# A minibinder at the strand and helix of a DUF302 protein

The starting design is an 89-residue minibinder that lays its first strand alongside a strand of its target, a DUF302 domain-containing protein from Aliivibrio, and rests its first helix against a target helix.

Target sequence: MSQTNLNESTRDIQLIISSIAGMTLDAPPSLIITFNIYSNTSGISVVVWEDTVGGKTLLHKSVYLNWKNALEDAVELESKLAELIIEARDDAEVAA

Starting design: GNIILTISKDGNRYYWIVDIEIDPDEYIIIVVGGKDLESLGEKLDKILKLLNKALNSPLTKEDILKFIKSIEENFGVEIDIGKKIIYIN

In silico complex, binder last:
């Protein structure tokens, strides 16, 4: 039942999308984050720069949600973004 | 049609952009801002729920127009498709 499997994976991916969106909005000010969601290609992308747009690129990743490994890739993207945010928060605490 | 949601964080500024292609030569851009993180997050939650429905189905021109109408209803605004850029605060 590929329709049933797709619906389960899609629901998990939608939860990850919501998580990434929340992290984007709640990120420390030292991180410039752009999170794109594309309906036409069923894709997402996250770009993170340090301090300013065009600065040091810390993350640039895209996931195509209709691919076989989409869930694993989305989980990895969520994890990488979370790591960057934690590191940025730690750096801010040390500088204070 | 096509819908692109861009969520951006740039320092202490919060906003997100909905790029909507209605037809090959007909586009609008909706810029959504807020007073603070809570206000903007509430607006974002509404849009993500609408967009998740669109991600699960093919997008015709009728689907795009319904999406725009849903934005109007959820945010209490009138969207003039003749304008290229619309701001919602």
């Amino acid at each position: 039942m590929s329709q049933t499997n797709l619906n389960e994976s899609t629901r998990d991916i939608q939860l990850i999308i919501s998580s990434i969106a929340g992290m984007t909005l709640d990120a420390p000010p030292s991180l410039i984050i752009t999170f794109n969601i594309y309906s036409n290609t069923s894709g997402i992308s996250v770009v993170v720069w340090e301090d300013t747009v065009g600065g040091k690129t810390l993350l640039h990743k895209s996931v195509y949600l209709n691919w076989k490994n989409a869930l694993e890739d989305a989980v990895e993207l969520e994890s990488k973004l979370a790591e960057l945010i934690i590191e940025a928060r730690d750096d801010a605490e040390v500088a204070a | 049609g096509n819908i692109i949601l861009t969520i951006s964080k740039d320092g202490n500024r919060y906003y997100w952009i909905v790029d909507i292609e209605i037809d090959p030569d007909e586009y609008i851009i909706i810029v959504v801002g807020g007073k603070d993180l809570e206000s903007l997050g509430e607006k974002l939650d509404k849009i993500l729920k609408l967009l998740n429905k669109a991600l699960n189905s093919p997008l015709t021109k009728e689907d795009i127009l319904k999406f725009i109408k849903s934005i109007e209803e959820n945010f209490g605004v009138e969207i003039d498709i003749g304008k290229k850029i619309i701001y919602i605060n």

Backbone hydrogen bonds join binder Ile3, Leu5, Ile7 and Lys9 to target Ser39, Ile37, Phe35 and Ile33, respectively. Binder Ile7, Tyr14, Leu37 and Leu44 gather around target Leu25. All structures and binding changes here are computed, not measured. Each candidate makes replacements in the incumbent, the best design so far.

## The paired strand and its surroundings

Is the candidate with Ile3Asn, Ser8Asn and Leu44Ile a tighter or a looser binder than the starting design?

Prediction: much looser. Binder Ile3 ordinarily bonds through its backbone to target Ser39, Ser8 grazes the target strand, and Leu44 covers target Ala21 and Leu25. The candidate cannot be placed reliably, so the cause stays unclear.

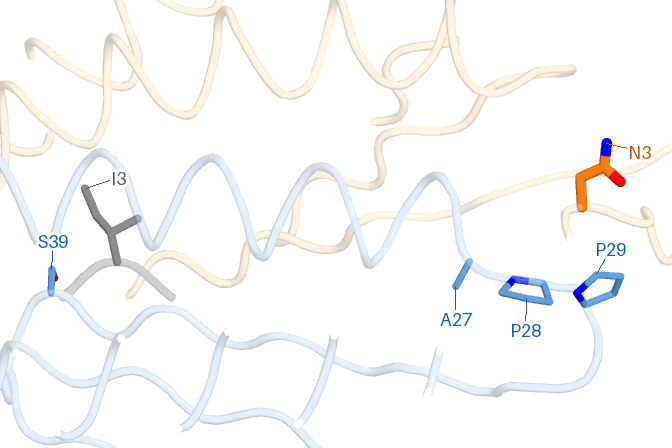
Ile3Asn is overlaid on the incumbent's pose, with the old side chain gray, the new one orange, and target residues, including Pro29 and Ser39, blue. Here and below, any dashes link polar atoms that lie close in one sampled model; the text follows the consensus of the predictions, so the two can differ.

Are Lys9Tyr and Leu51Ile bad news for binding?

Prediction: yes, binding weakens. Binder Lys9 donates a hydrogen bond to the backbone of target Ala27, while Leu51 lies against target Ile37. A rigid ring and a differently branched side chain may fit these places poorly, but there is no dependable model to check.

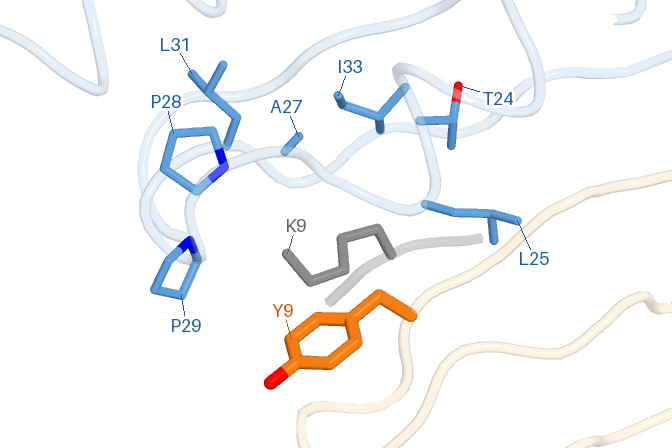
Lys9Tyr is shown with target Thr24, Ala27 and Ile33.

Is the candidate with Leu5Glu, Lys9Arg and Leu55Val worse at binding than the incumbent?

Prediction: yes, far worse. Binder Leu5 meets hydrophobic target Ile37, where burying a charge would probably be costly. The contacts of binder Lys9 with target Ala27 and binder Leu55 with target Ser39 are also at risk, and the new arrangement is uncertain.

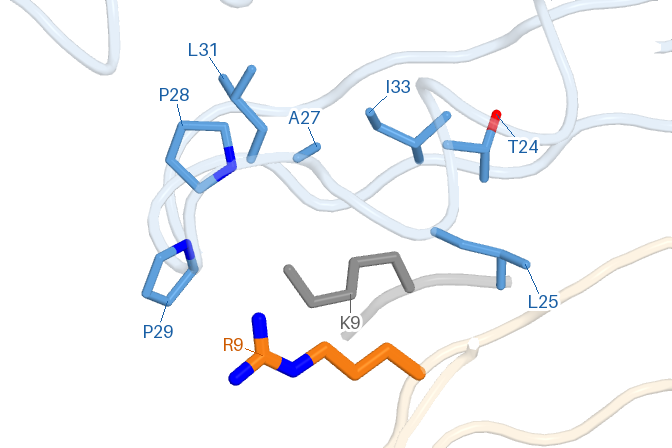
Lys9Arg is overlaid on the incumbent's pose near target Thr24, Ala27 and Ile33.

What do Asp10Arg, Ile71Val and Gly82Asn do to affinity?

Prediction: nothing meaningful. Binder Asp10 rests on target Ile32, whereas arginine only brushes that residue and target Val53. Binder positions 71 and 82 make no lasting target contact before or after. The starting design remains the incumbent.

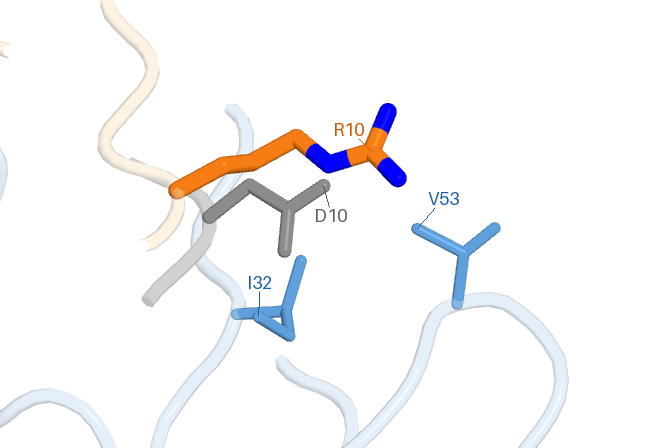
Asp10Arg is shown with target Ile32 and Val53.

## The binder's first helix

If the binder carries Asn52Phe, does its binding get stronger?

Prediction: yes, it strengthens. Asparagine contacts target Gln14, while phenylalanine also reaches target Ile17, so covering more hydrophobic surface is a likely benefit. Binder Leu37 and Leu48 gain contacts with target Asp26 and Ser18, respectively, although binder Thr6 loses its packing against target Asn36. This candidate becomes the incumbent.

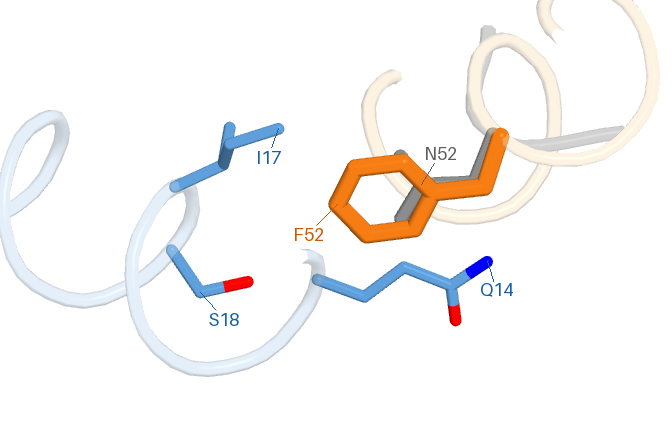
Asn52Phe is shown with target Gln14, Ile17 and Ser18.

Phe52His with Leu55Gln: keep or toss?

Prediction: toss, as binding worsens. Histidine holds target Gln14 but loses Ile17, and glutamine gives up the leucine's contacts with target Ser39 and Ser42. Binder Asn2 also loses its hydrogen bond to target Asn40, and binder Leu44 leaves target Leu25. The more polar pair seems less suited to this end of the helix.

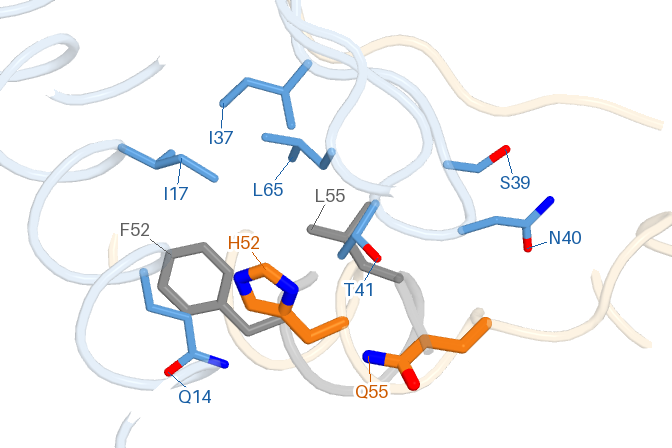
Phe52His and Leu55Gln are shown with target Gln14, Ile17, Ser39 and Asn40.

Relative to the incumbent, do Leu48Val and Phe52Leu make a tighter or a looser binder?

Prediction: looser. Binder Leu52 preserves the contacts with target Gln14 and Ile17, but position 48 shifts from target Ser18 to Ile17, and binder Leu44 parts from target Leu25. The shorter valine may disturb how the helices meet, though neither replacement is tested alone.

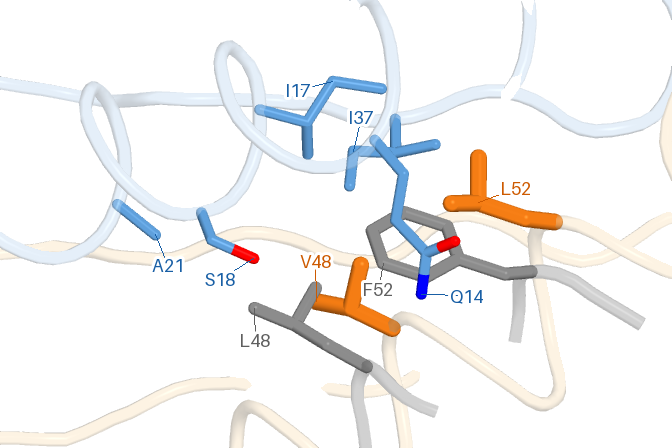
Leu48Val and Phe52Leu are shown with target Gln14, Ile17 and Ser18.

Do Asn2Thr and Leu44Tyr spell bad news for binding?

Prediction: yes, very bad news. Threonine loses the asparagine's hydrogen bonds to target Ser39 and Asn40. Tyrosine keeps the leucine's contact with target Ala21 but misses Leu25. Shorter reach on the strand and extra bulk on the helix could both contribute.

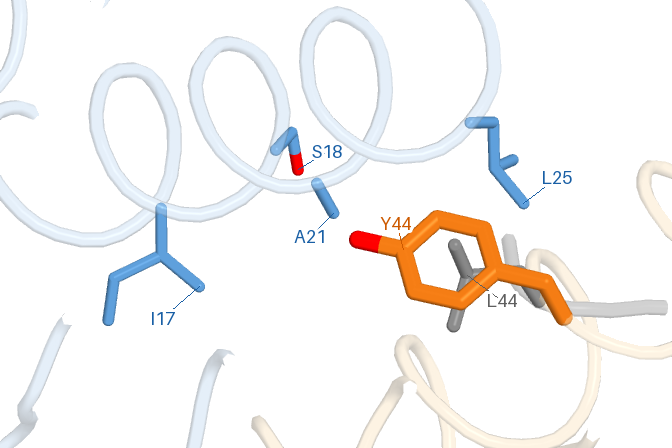
Leu44Tyr is shown with target Ala21 and Leu25.

Does the candidate with Leu5Glu, Gly41Asn and Leu48Phe bind worse than the incumbent?

Prediction: yes, far worse. Glutamate again replaces the leucine beside target Ile37, while larger residues arrive near target Leu25 and Ser18. Buried charge or crowding might be responsible, but no trustworthy placement emerges to distinguish them.

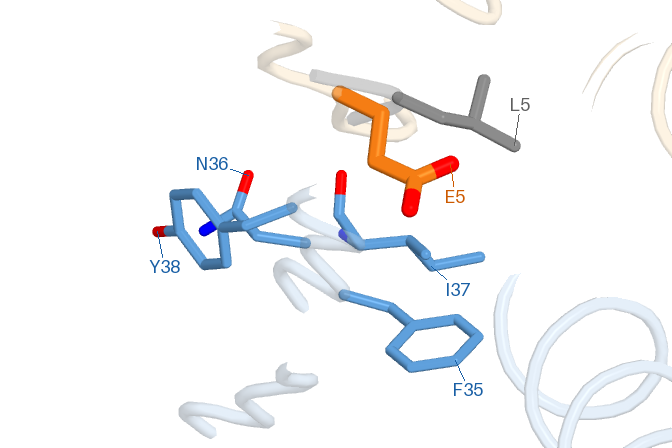
Leu5Glu is overlaid on the incumbent's pose beside target Phe35 and Ile37.

## Along the first strand and beside the target's loop

What does Ser8Thr do to the binder's affinity?

Prediction: affinity holds about steady. Both side chains are small and carry a hydroxyl, and both only skim target Ile33 and Thr34. The added methyl group apparently finds little to engage, and the incumbent keeps serine.

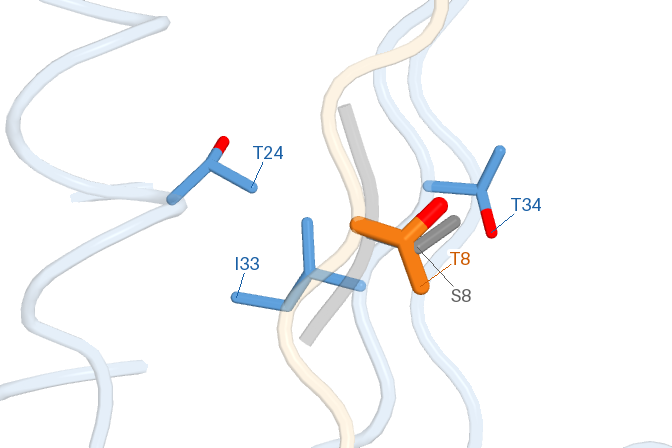
Ser8Thr is shown with target Thr24, Ile33 and Thr34.

If the binder carries Asn2His, Ile4Asn and Lys9Ala, does binding strengthen?

Prediction: no, it weakens instead. Binder His2 still touches target Asn40 but lacks the hydrogen bonds to it and to target Ser39. Binder Asn4 stays against target Tyr38, and Ala9 retains backbone pairing with target Ile33 while losing the bond to target Ala27. Side-chain hydrogen bonds therefore seem to matter alongside the pairing.

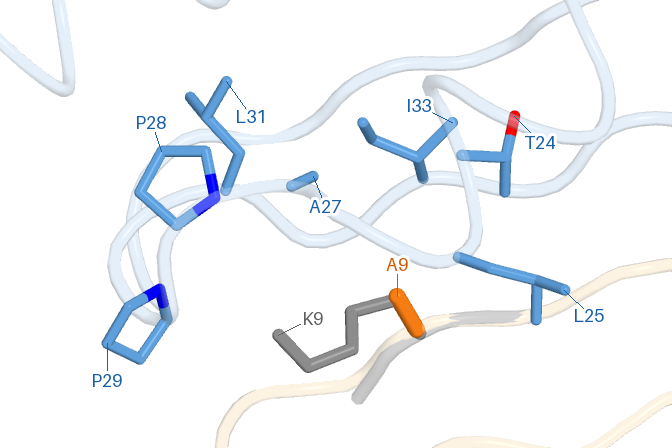
Lys9Ala is shown with target Ala27 and Ile33.

Ile3Leu, Lys9Val and Leu51Asn: keep or toss, binding-wise?

Prediction: toss, as binding worsens greatly. Ile3Leu is a mild change at a position paired with target Ser39, but valine lacks the amine that reaches target Ala27, and asparagine brings a polar group toward target Ile37. These remain suspicions because the complex cannot be modelled confidently.

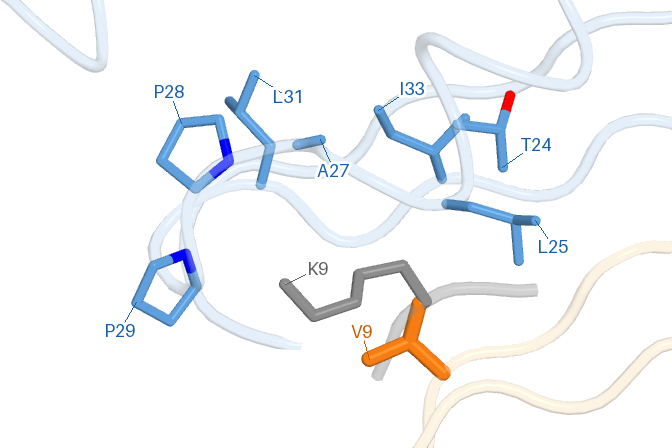
Lys9Val is overlaid on the incumbent's pose near target Ala27 and Ile33.

Is the candidate with Asp10Arg and Gly41Lys a tighter or a looser binder than the incumbent?

Prediction: tighter. Both positions previously make only glancing contact. Now binder Arg10 lies against target Ile32 and forms a salt bridge with target Asp51, while Lys41, on the binder helix, forms one with target Asp26. Complementary charge plausibly explains the gain, although the earlier neutral candidate containing Asp10Arg suggests that arginine may not suffice alone. Both replacements enter the incumbent.

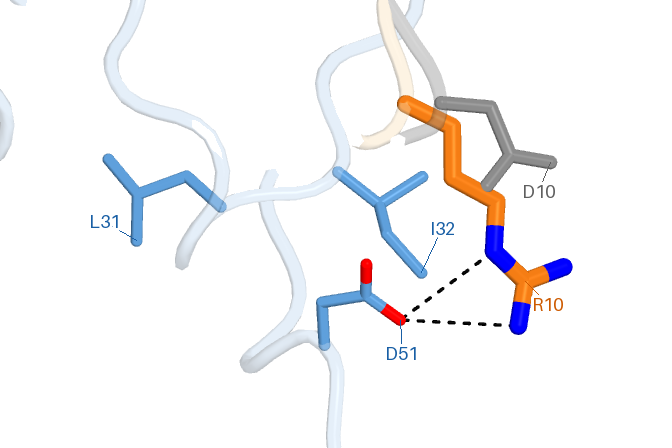
Asp10Arg is shown with target Leu31, Ile32 and Asp51.

Is pairing Lys9Trp with Gly11Met bad news for binding?

Prediction: yes, binding weakens. Tryptophan keeps the backbone pairing and settles against target Pro29 and Ile32, but gives up target Thr24 and the bond to Ala27. Methionine, in a binder loop, finds no steady partner. The new packing apparently fails to compensate.

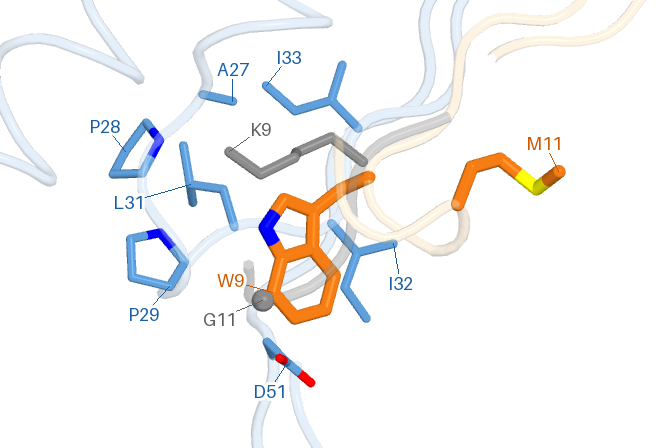
Lys9Trp and Gly11Met are shown with target Ala27, Pro29 and Ile32.

## The ends of the strand and helix

Is the candidate with Asn2His and Phe52Asp worse at binding than the incumbent?

Prediction: yes, far worse. Histidine again forfeits the hydrogen bonds to target Ser39 and Asn40. The short, charged aspartate loses target Ile17 and scarcely reaches Gln14. New contacts, from binder Lys9 to target Leu25 and binder Leu48 to target Ile17, seem insufficient to offset these losses.

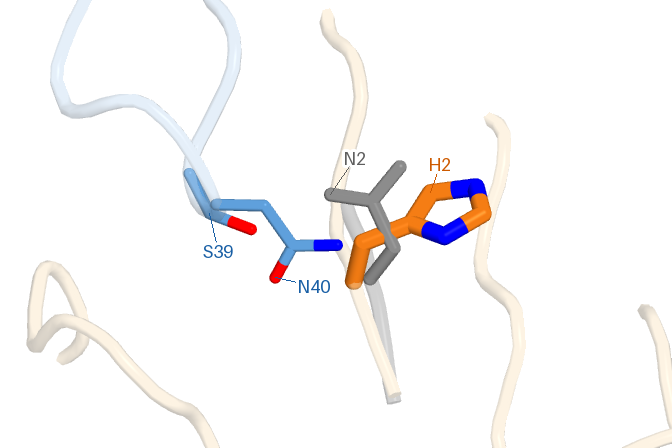
Asn2His is shown with target Ser39 and Asn40.

What do Asp25Glu, Phe52Leu and Asn56Ser do to affinity?

Prediction: they raise it, giving a new incumbent. Binder Leu52 maintains contact with target Gln14 and Ile17, and binder Leu48 now reaches that isoleucine too. In the binder's loops, position 25 has no steady target partner either way, while Ser56 loses the asparagine's hydrogen bonds to target Ser42. The contacts do not fully explain the gain, and Phe52Leu also appears in an earlier losing candidate.

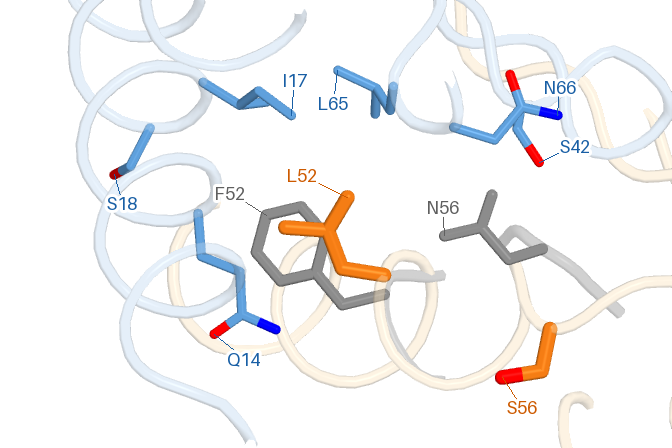
Phe52Leu and Asn56Ser are shown with target Gln14, Ile17 and Ser42.

If the binder carries Lys9Gly, does its binding get stronger?

Prediction: no, it weakens sharply. Backbone pairing with target Ile33 survives, but the hydrogen bond and packing at target Ala27 disappear. Binder Ser8 loses contacts with the target strand, and binder Arg10 its salt bridge to target Asp51, although binder Ile7 and Leu44 gain hydrophobic contacts. Besides removing the side chain, flexible glycine probably unsettles its neighbours.

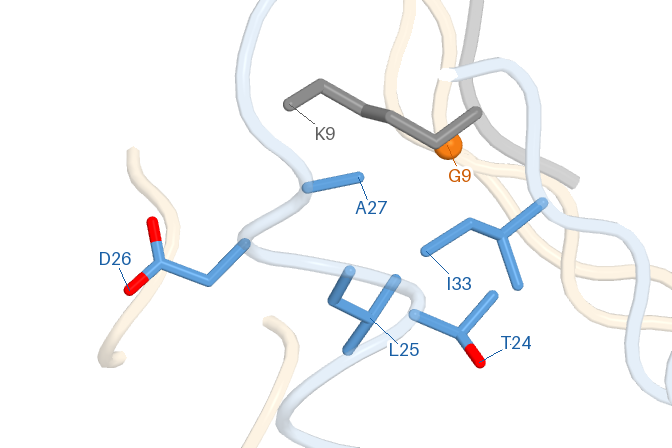
Lys9Gly is shown with target Thr24, Ala27 and Ile33.

## The whole interface

The best design overall carries Asp10Arg, Asp25Glu, Gly41Lys, Asn52Leu and Asn56Ser relative to the start. It is predicted to bind far better, with a confidently modelled interface.

Final design: GNIILTISKRGNRYYWIVDIEIDPEEYIIIVVGGKDLESLKEKLDKILKLLLKALSSPLTKEDILKFIKSIEENFGVEIDIGKKIIYIN

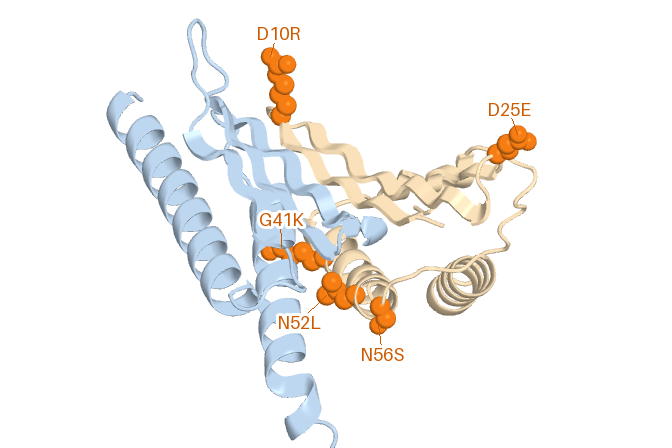
The final complex shows the target in pale blue, the binder in pale orange, and side chains that differ from the start as orange spheres.

The predictions favor a binder strand paired with the target from Ile33 to Ser39, with side-chain hydrogen bonds at its ends from binder Asn2 and Lys9. The evidence is most direct for Lys9, since Asn2 changes only alongside other residues. They also favor hydrophobic side chains at binder positions 5 and 51 against target Ile37, at 7 and 44 along the target helix, and at 48 and 52 near target Ile17, with leucine or phenylalanine serving at 52. Positive charges at binder positions 10 and 41, taken together, suit target Asp51 and Asp26.

The predictions argue against replacing binder Lys9, notably with glycine. Less certainly, because those replacements come in groups, they also disfavor polar or acidic residues at binder positions 5, 51 and 52, and reshaping the leucines at 44, 48 and 55.